The target was a carboxypeptidase regulatory-like domain-containing protein from Bacteroidota.

Target sequence: MTDLRSMWWLSMLLCCSWFGCSDDPPVDDDFHASEDYNRSIQVEVKHLYDMSTAADSLLTDVTILLFEDRDNFAFGGYPDAFRITDTTGKASFEFLSGSYYWIRATHPLLGELEDSVSTPANTLSFVFLTYF

Starting minibinder sequence: NPPKHPRYSPKQLRQMRQIIETAKQNIIILEIQVEILEILYELLKDDEEYADLVEEIEEMIEEGEEMIETNERIIANFERAILEHELAVLANQ

Predicted starting complex, target first:
């Protein structure tokens, strides 16, 4: 029998998900690629839900917050950008100006993960996050 | 590079408010689910035949409370972001 706890909480997700709240990704049309804004990040989020079989799934509806300022990250300040993972478990940030970002991922049921990434100019940087 | 004040587009602000409203709805549902689990716990806690189920119910209650806290943090973070945006706009007028 499938884990009763997982089925209990999964029924709640079918009623209220992040997906139902957003038509479009949050993109500022005023931002364009330039020498100052030429950095990108792709975040991919997975859930390893069965440690014995290493079974995993891609996680949609994870809110990814980026912080250039460590104090904003550490003390609950405002993010510099945010995205929500899509049906492939990915969130993409383009036209970034910072060379380093703190990352907070939040899933309404699985909680929070934190990471950081250096973002070289003219480069797509990859971040892989796993919930257990 | 000077510090950037928070500046969000109207589309971003709308999405932030939608995320806040969804998190509020999640909390309402989670509180109901936790309450149901607490009722089940009270009904079964003294019956030794159900001791394994009671232990699982206790763990589920803790999981639900953590989910509520996560959604509360989502609300607080985005409400702060919106507030700081509005204050920055006022300061620049």
């Amino acid at each position: 029998m499938t884990d009763l706890r997982s089925m209990w909480w999964l029924s709640m997700l079918l009623c209220c998900s992040w997906f139902g709240c957003s038509d479009d990704p949050p993109v500022d049309d005023d931002f364009h690629a330039s020498e100052d804004y030429n950095r990108s990040i792709q975040v991919e989020v997975k859930h390893l839900y069965d440690m014995s079989t290493a079974a995993d799934s891609l996680l949609t509806d994870v809110t990814i917050l980026l912080f250039e300022d460590r104090d904003n990250f550490a003390f609950g300040g405002y993010p510099d950008a945010f995205r929500i993972t899509d049906t492939t478990g990915k969130a993409s940030f383009e036209f970034l100006s910072g060379s380093y970002y703190w990352i907070r991922a939040t899933h309404p049921l699985l909680g929070e993960l934190e990471d950081s990434v250096s973002t070289p100019a003219n480069t797509l940087s990859f971040v892989f996050l796993t919930y257990f | 590079n000077p510090p950037k004040h928070p500046r969000y587009s109207p589309k971003q602000l709308r999405q932030m408010r939608q995320i806040i409203e969804t998190a509020k709805q999640n909390i309402i549902i989670l509180e109901i689910q936790v309450e149901i689990l607490e009722i089940l716990y009270e009904l079964l806690k003294d019956d030794e035949e159900y001791a394994d189920l009671v232990e699982e119910i206790e763990e589920m209650i803790e999981e639900g409370e953590e989910m509520i806290e996560t959604n509360e943090r989502i609300i607080a973070n985005f409400e702060r972001a919106i507030l700081e945006h509005e204050l920055a706009v006022l300061a620049n007028q």

All structures and outcomes here were predicted by computation, and none was measured.

Round 1 tried Q12I in the binder's first helix, and the binding outlook was likely negative. A polar amide gave way to a branched hydrophobic side chain. Neither the starting design nor the variant could be placed reliably on the target, so contacts offered no explanation. The starting design remained the running best.

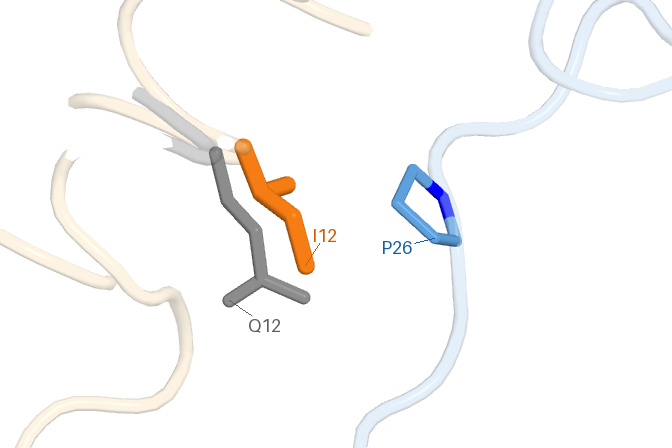
Q12I near target P26, with the old binder laid onto the new pose; in the close-ups the old side chain is gray, the new one orange and target residues blue. In every panel, a dashed line is a polar contact in that particular model; some don't hold up in repeat predictions, and the text doesn't count them.

Round 2 tried M16S, one turn further along that helix. Relative to the running best, it made a poorer predicted binder. Serine offered much less nonpolar surface than methionine, but with both poses uncertain, no particular contact could be blamed. M16 was kept.

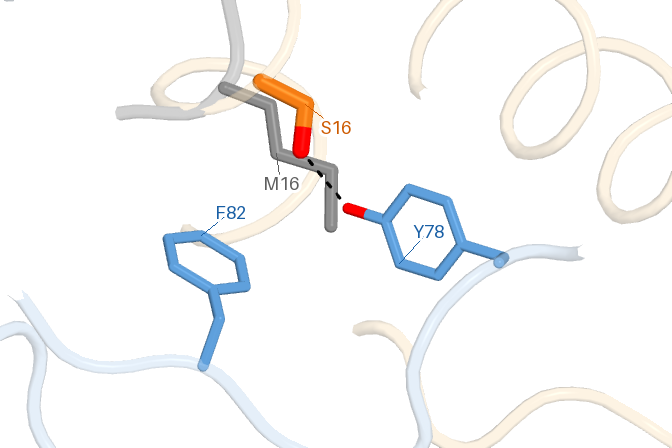
M16S shown with target Y78 and F82.

Round 3 tried N71K in the binder's second helix. Put simply, the binder was expected to stick less tightly. A short neutral amide became a long, positively charged side chain. The binder still had no dependable position on the target, and the substitution was dropped.

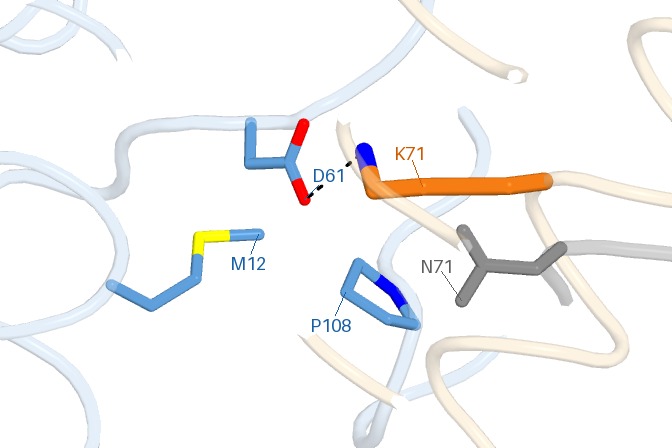
N71K shown with target M12, D61 and P108.

Round 4 tried R73M, also in the second helix, which produced looser predicted binding than the running best. Methionine preserved much of arginine's length while removing its charge. Neither version docked convincingly enough to show whether that charge had a partner. R73 stayed.

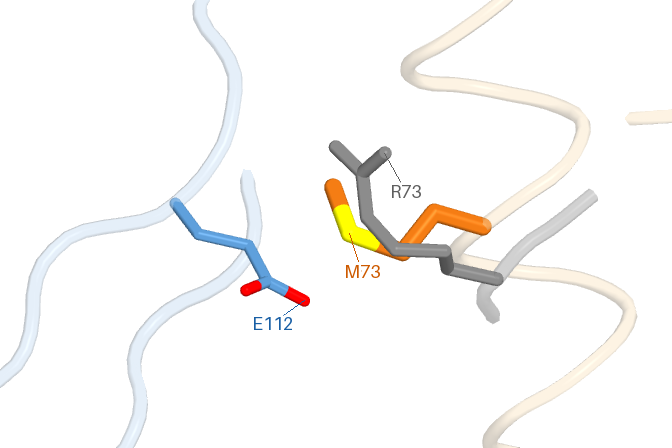
R73M shown with target E112.

Round 5 tried N71R, which on this prediction would make binding weaker. As with lysine, a long positive side chain fared worse than asparagine at this binder position. That hinted at a limit on size or charge, although the poses were too uncertain to tell which. N71 was retained.

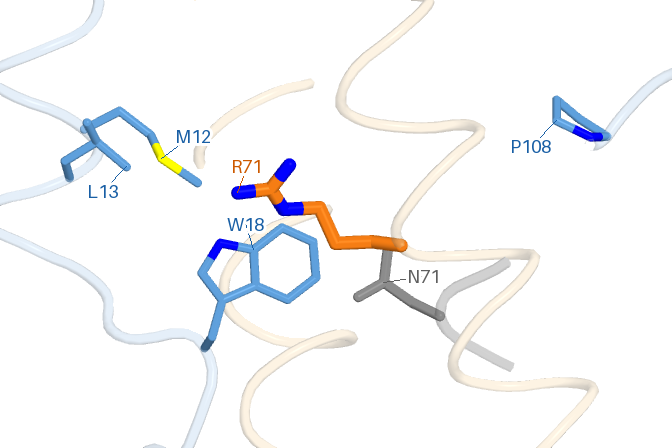
N71R shown with target M12, L13, W18 and P108.

Round 6 tried E84W, late in the second helix, and the binding outlook was likely positive. The complex now took on a credible arrangement, with binder W84 resting against Y78 in a target loop. A broad indole ring probably suited that aromatic neighbor better than a charged carboxylate had. E84W was carried forward in the new running best.

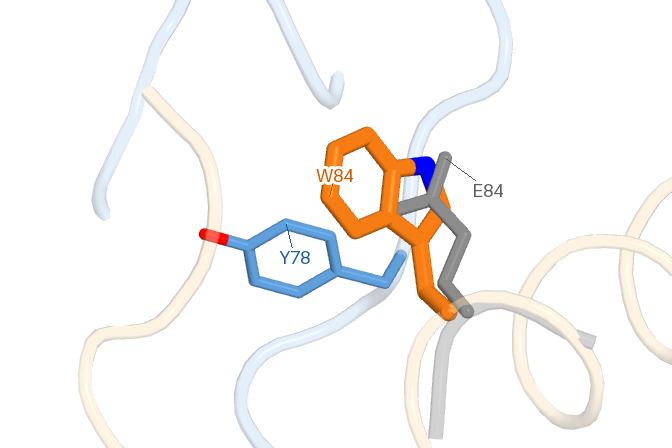
E84W shown with target Y78.

Round 7 tried Y8R, in the loop before the binder's first helix. It made a far poorer predicted binder than the running best. Binder Y8 had formed a hydrogen bond to the backbone of target P79, whereas with arginine the whole pose became unreliable. Arginine can also donate hydrogen bonds, so the damage may have come from losing the aromatic ring or adding a charge. Y8 stayed.

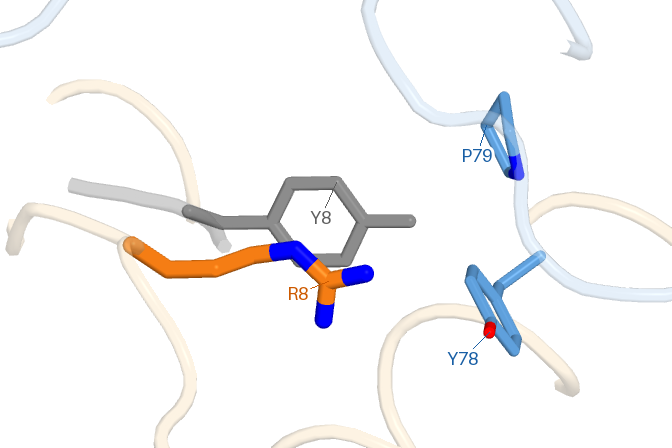
Y8R near target Y78 and P79, with the variant laid onto the earlier design's pose.

Round 8 tried M16V, and the binder was expected to stick much less tightly. Binder M16 had leaned from the first helix onto F82 in a target strand; with valine, no trustworthy pose remained. Since serine had also fared worse, the position seemed to need methionine's reach as well as its nonpolar character. Valine's branching also tends to suit helices poorly. M16 was retained.

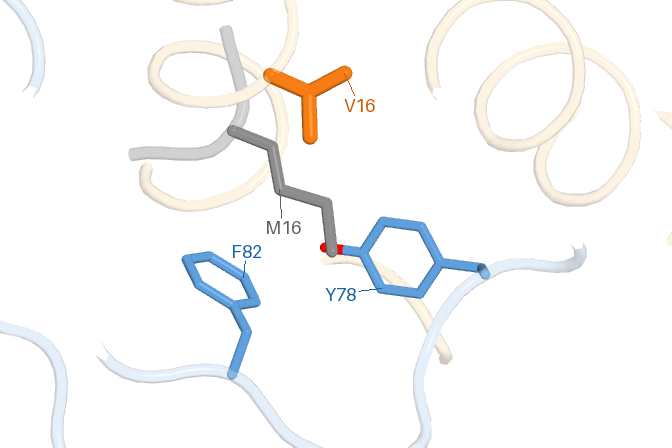
M16V shown with target Y78 and F82.

Round 9 tried F78D in the second helix, which produced far looser predicted binding. Binder F78 had covered target T63, L65 and F82, a largely nonpolar patch of strand residues. With aspartate, the binder lost its defined placement. A small charged group was probably unable to cover that patch and costly to bury against it. F78 was kept.

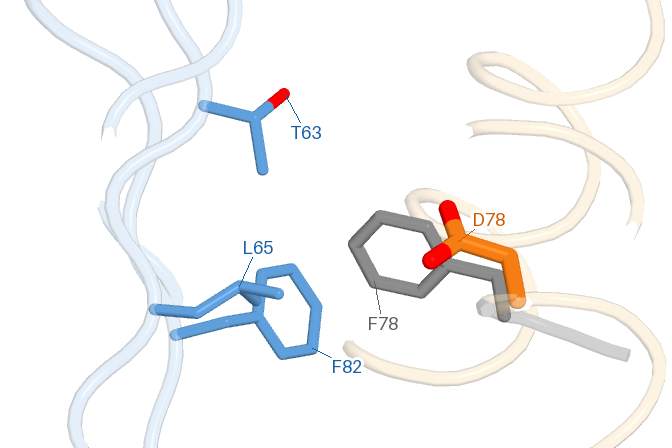
F78D shown with target T63, L65 and F82.

Round 10 tried N71Q, which on this prediction would weaken binding. Both amides hydrogen-bonded to the backbone of target P108. Elsewhere, however, binder I19 lost contact with target I84, and binder E56 with target R5. Keeping the bond with a longer side chain may have shifted the binder, an inference consistent with the results for lysine and arginine. N71 stayed.

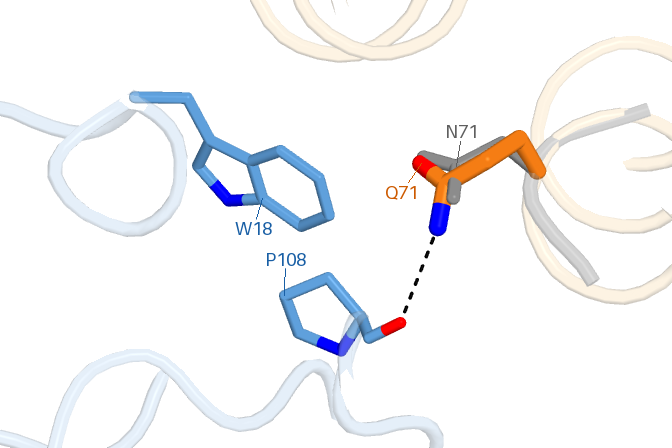
N71Q shown with target W18 and P108.

Round 11 tried D52R in the second helix, and the binding outlook was likely neutral. Neither aspartate nor arginine made a lasting contact with the target, which probably explained why reversing the charge mattered so little. The running best was unchanged.

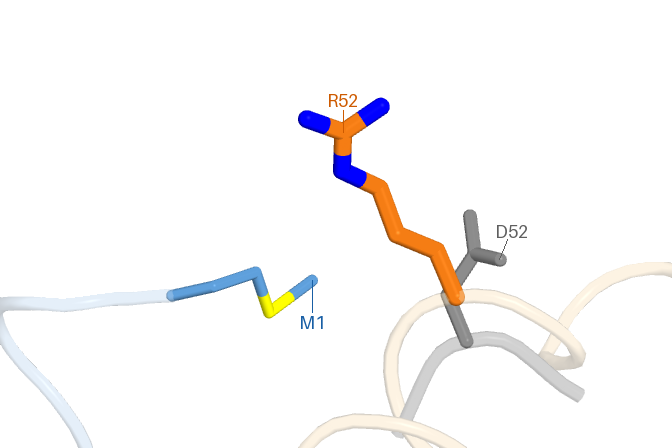
D52R shown with target M1.

Round 12 tried A81F in the second helix. Relative to the running best, it made a better predicted binder. Binder A81 had touched only target P79, while phenylalanine also reached target L65, apparently filling nonpolar space that a methyl group left open.

The surrounding contacts rearranged. Binder Y8 traded its hydrogen bond to target P79 for contact with target Y78 and F82, and binder W84 extended to target G77. Binder F78 gave up target L65, and binder I36 lost target W8. A81F joined E84W in the running best.

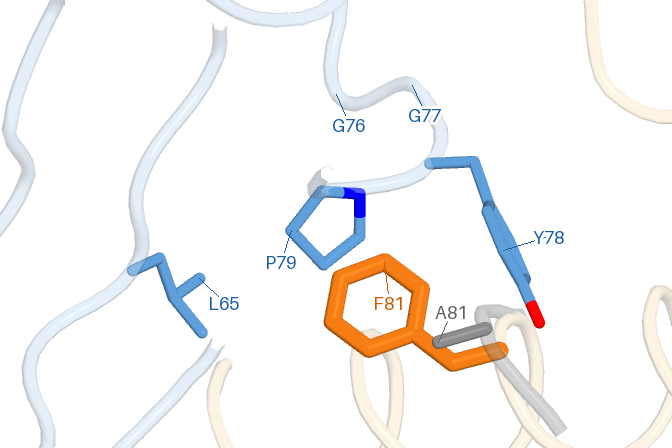
A81F shown with target L65, G76, G77, Y78 and P79.

Round 13 tried F81Y, and the binder was expected to stick about as tightly as before. Tyrosine kept the contacts with target L65 and P79 and added target Y78. Binder Y8 regained its hydrogen bond to the target P79 backbone, and binder N26 settled against target C16. These additions brought no clear benefit, suggesting that the ring common to both residues did the useful work. F81 was kept.

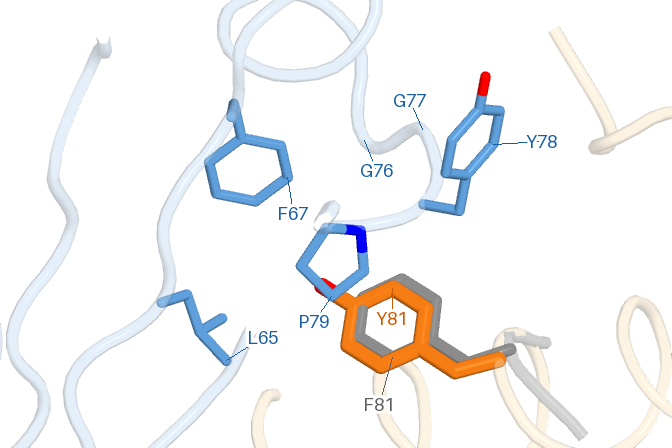
F81Y shown with target L65, F67, G76, G77, Y78 and P79.

Round 14 tried W84V, which produced looser predicted binding than the running best. Binder W84 had lain across target G77 and Y78, but valine held no stable contact with the target. Farther away, binder I36 regained target W8 while binder Q33 lost target M12. With both glutamate and valine behind tryptophan, this loop appeared to reward a large, flat side chain. W84 stayed.

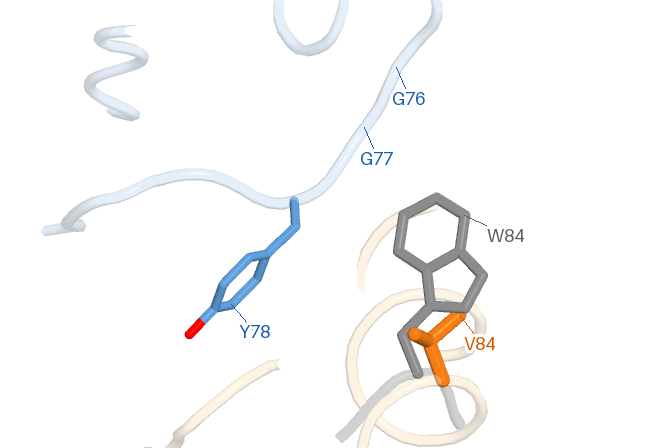
W84V shown with target G76, G77 and Y78.

Round 15 tried N26E in the first helix, which on this prediction would make binding weaker. Binder N26 had only grazed target C16 and P108, and glutamate pressed more fully against both. Binder I36, M60 and F78 gained contacts with target W8, L4 and F82, respectively, while binder Q15 lost target F82. The added contacts did not account for the decline; one possibility was the cost of placing a charge against nonpolar residues. N26 was retained.

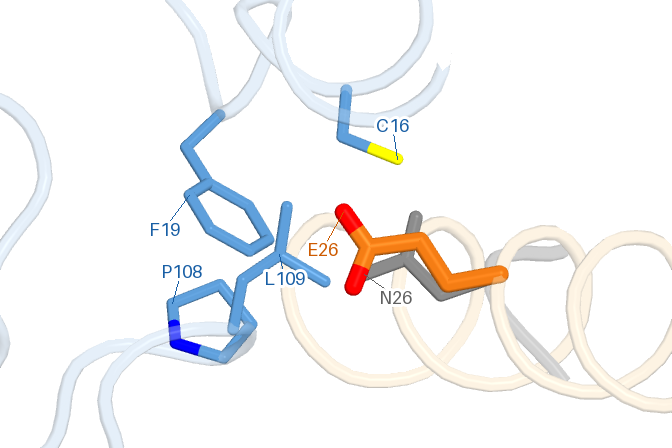
N26E shown with target C16, F19, P108 and L109.

Round 16 tried L53A in the second helix, and the binding outlook was likely neutral. Binder L53 had just brushed target L4, and alanine met target M1 instead. The binder's N1 gained a backbone hydrogen bond to target N72, and its I29 reached target C15. Meanwhile, binder L30 lost target W9 and binder E63 lost contact with target R5. Leucine seemed to contribute little at this edge of the interface, but alanine offered no advantage and was not carried forward.

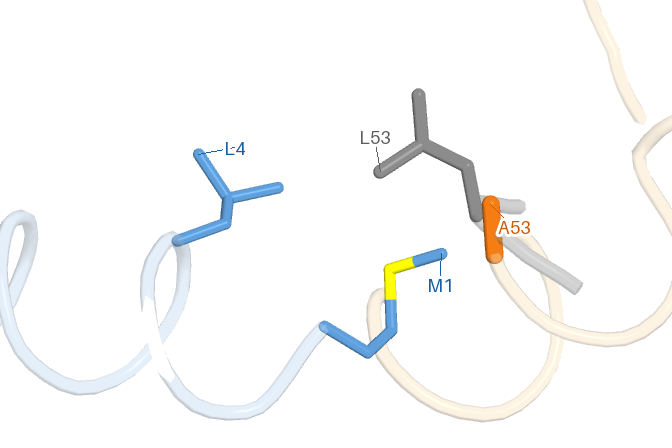
L53A shown with target M1 and L4.

Round 17 tried F81M, which made a poorer predicted binder than the running best. Methionine touched target Y78 and P79 but missed target L65, and new contacts from binder E56 and M60 to target L4 did not compensate. Phenylalanine and tyrosine had both reached L65, while alanine and methionine had not, suggesting that a rigid ring bridged this strand and the neighboring loop best. F81 stayed.

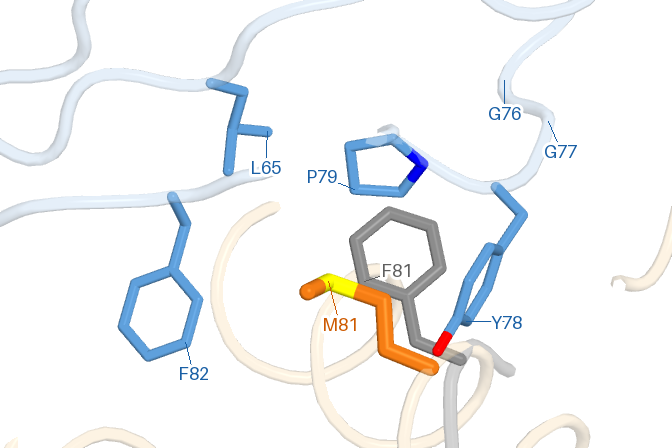
F81M shown with target L65, G76, G77, Y78, P79 and F82.

Round 18 tried Y8F in the binder's N-terminal loop. Put simply, the binder was expected to stick much more tightly. Binder Y8 had contacted target Y78 and F82; phenylalanine kept both and also lay against target P79 and A81. Next door, binder R7 formed a hydrogen bond to the target P79 backbone and met target D80, while binder Q12 hydrogen-bonded to the target F82 backbone.

Removing the hydroxyl probably let the ring nestle closer and brought its polar neighbors within reach of the target. Together with Y8R, this pointed to a preference for a nonpolar ring at this position. Y8F was carried forward.

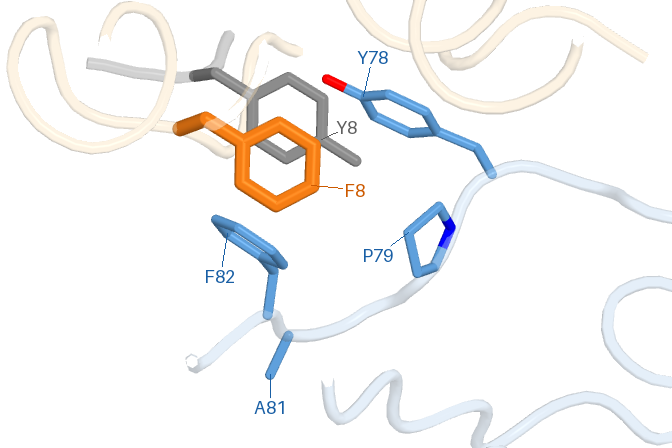
Y8F shown with target Y78, P79, A81 and F82.

The overall best design combined E84W, A81F and Y8F. Its predicted binding was far better than that of the starting design, and its interface was modelled with confidence.

Final binder sequence: NPPKHPRFSPKQLRQMRQIIETAKQNIIILEIQVEILEILYELLKDDEEYADLVEEIEEMIEEGEEMIETNERIIANFERFILWHELAVLANQ

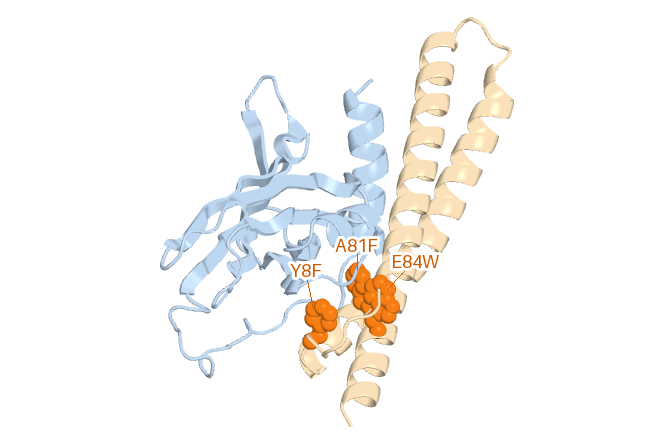
The whole final complex, with the target pale blue, the binder pale orange and the side chains that differ from the start shown as orange spheres.

Above all, the predictions favored aromatic and other nonpolar side chains around the target's G77 to F82 stretch and the nearby T63 and L65. On the binder, that meant phenylalanine at position 8, phenylalanine or tyrosine at 81, and tryptophan at 84. Binder F78 and the long M16 supported this cluster, both lying against target F82.

Polar binder residues were favored where they had matching partners. N71 bonded to the target P108 backbone and outperformed every longer replacement tried. In the final model, binder Q12 bonded to the target F82 backbone and binder R73 formed a salt bridge with target E112, which may explain why Q12I and R73M had fared poorly. Binder R7, never substituted, paired with target D80.

The model also showed an interface along the target's N-terminal helix. Binder I29, L30, I36, L37, M60 and M67 covered target L4, W8, W9 and M12, while binder E59 and E63 formed salt bridges with target R5. None of these binder positions was varied, so their importance remained untested. Nearby positions 52 and 53 tolerated the substitutions tried.

The predictions argued against shortening binder M16 or W84, lengthening N71, replacing the ring at 81 with a flexible chain, or placing the charged residues tried at 8, 26 and 78. They favored close nonpolar packing flanked by well-placed polar bonds, and extra contacts alone did not assure tighter predicted binding.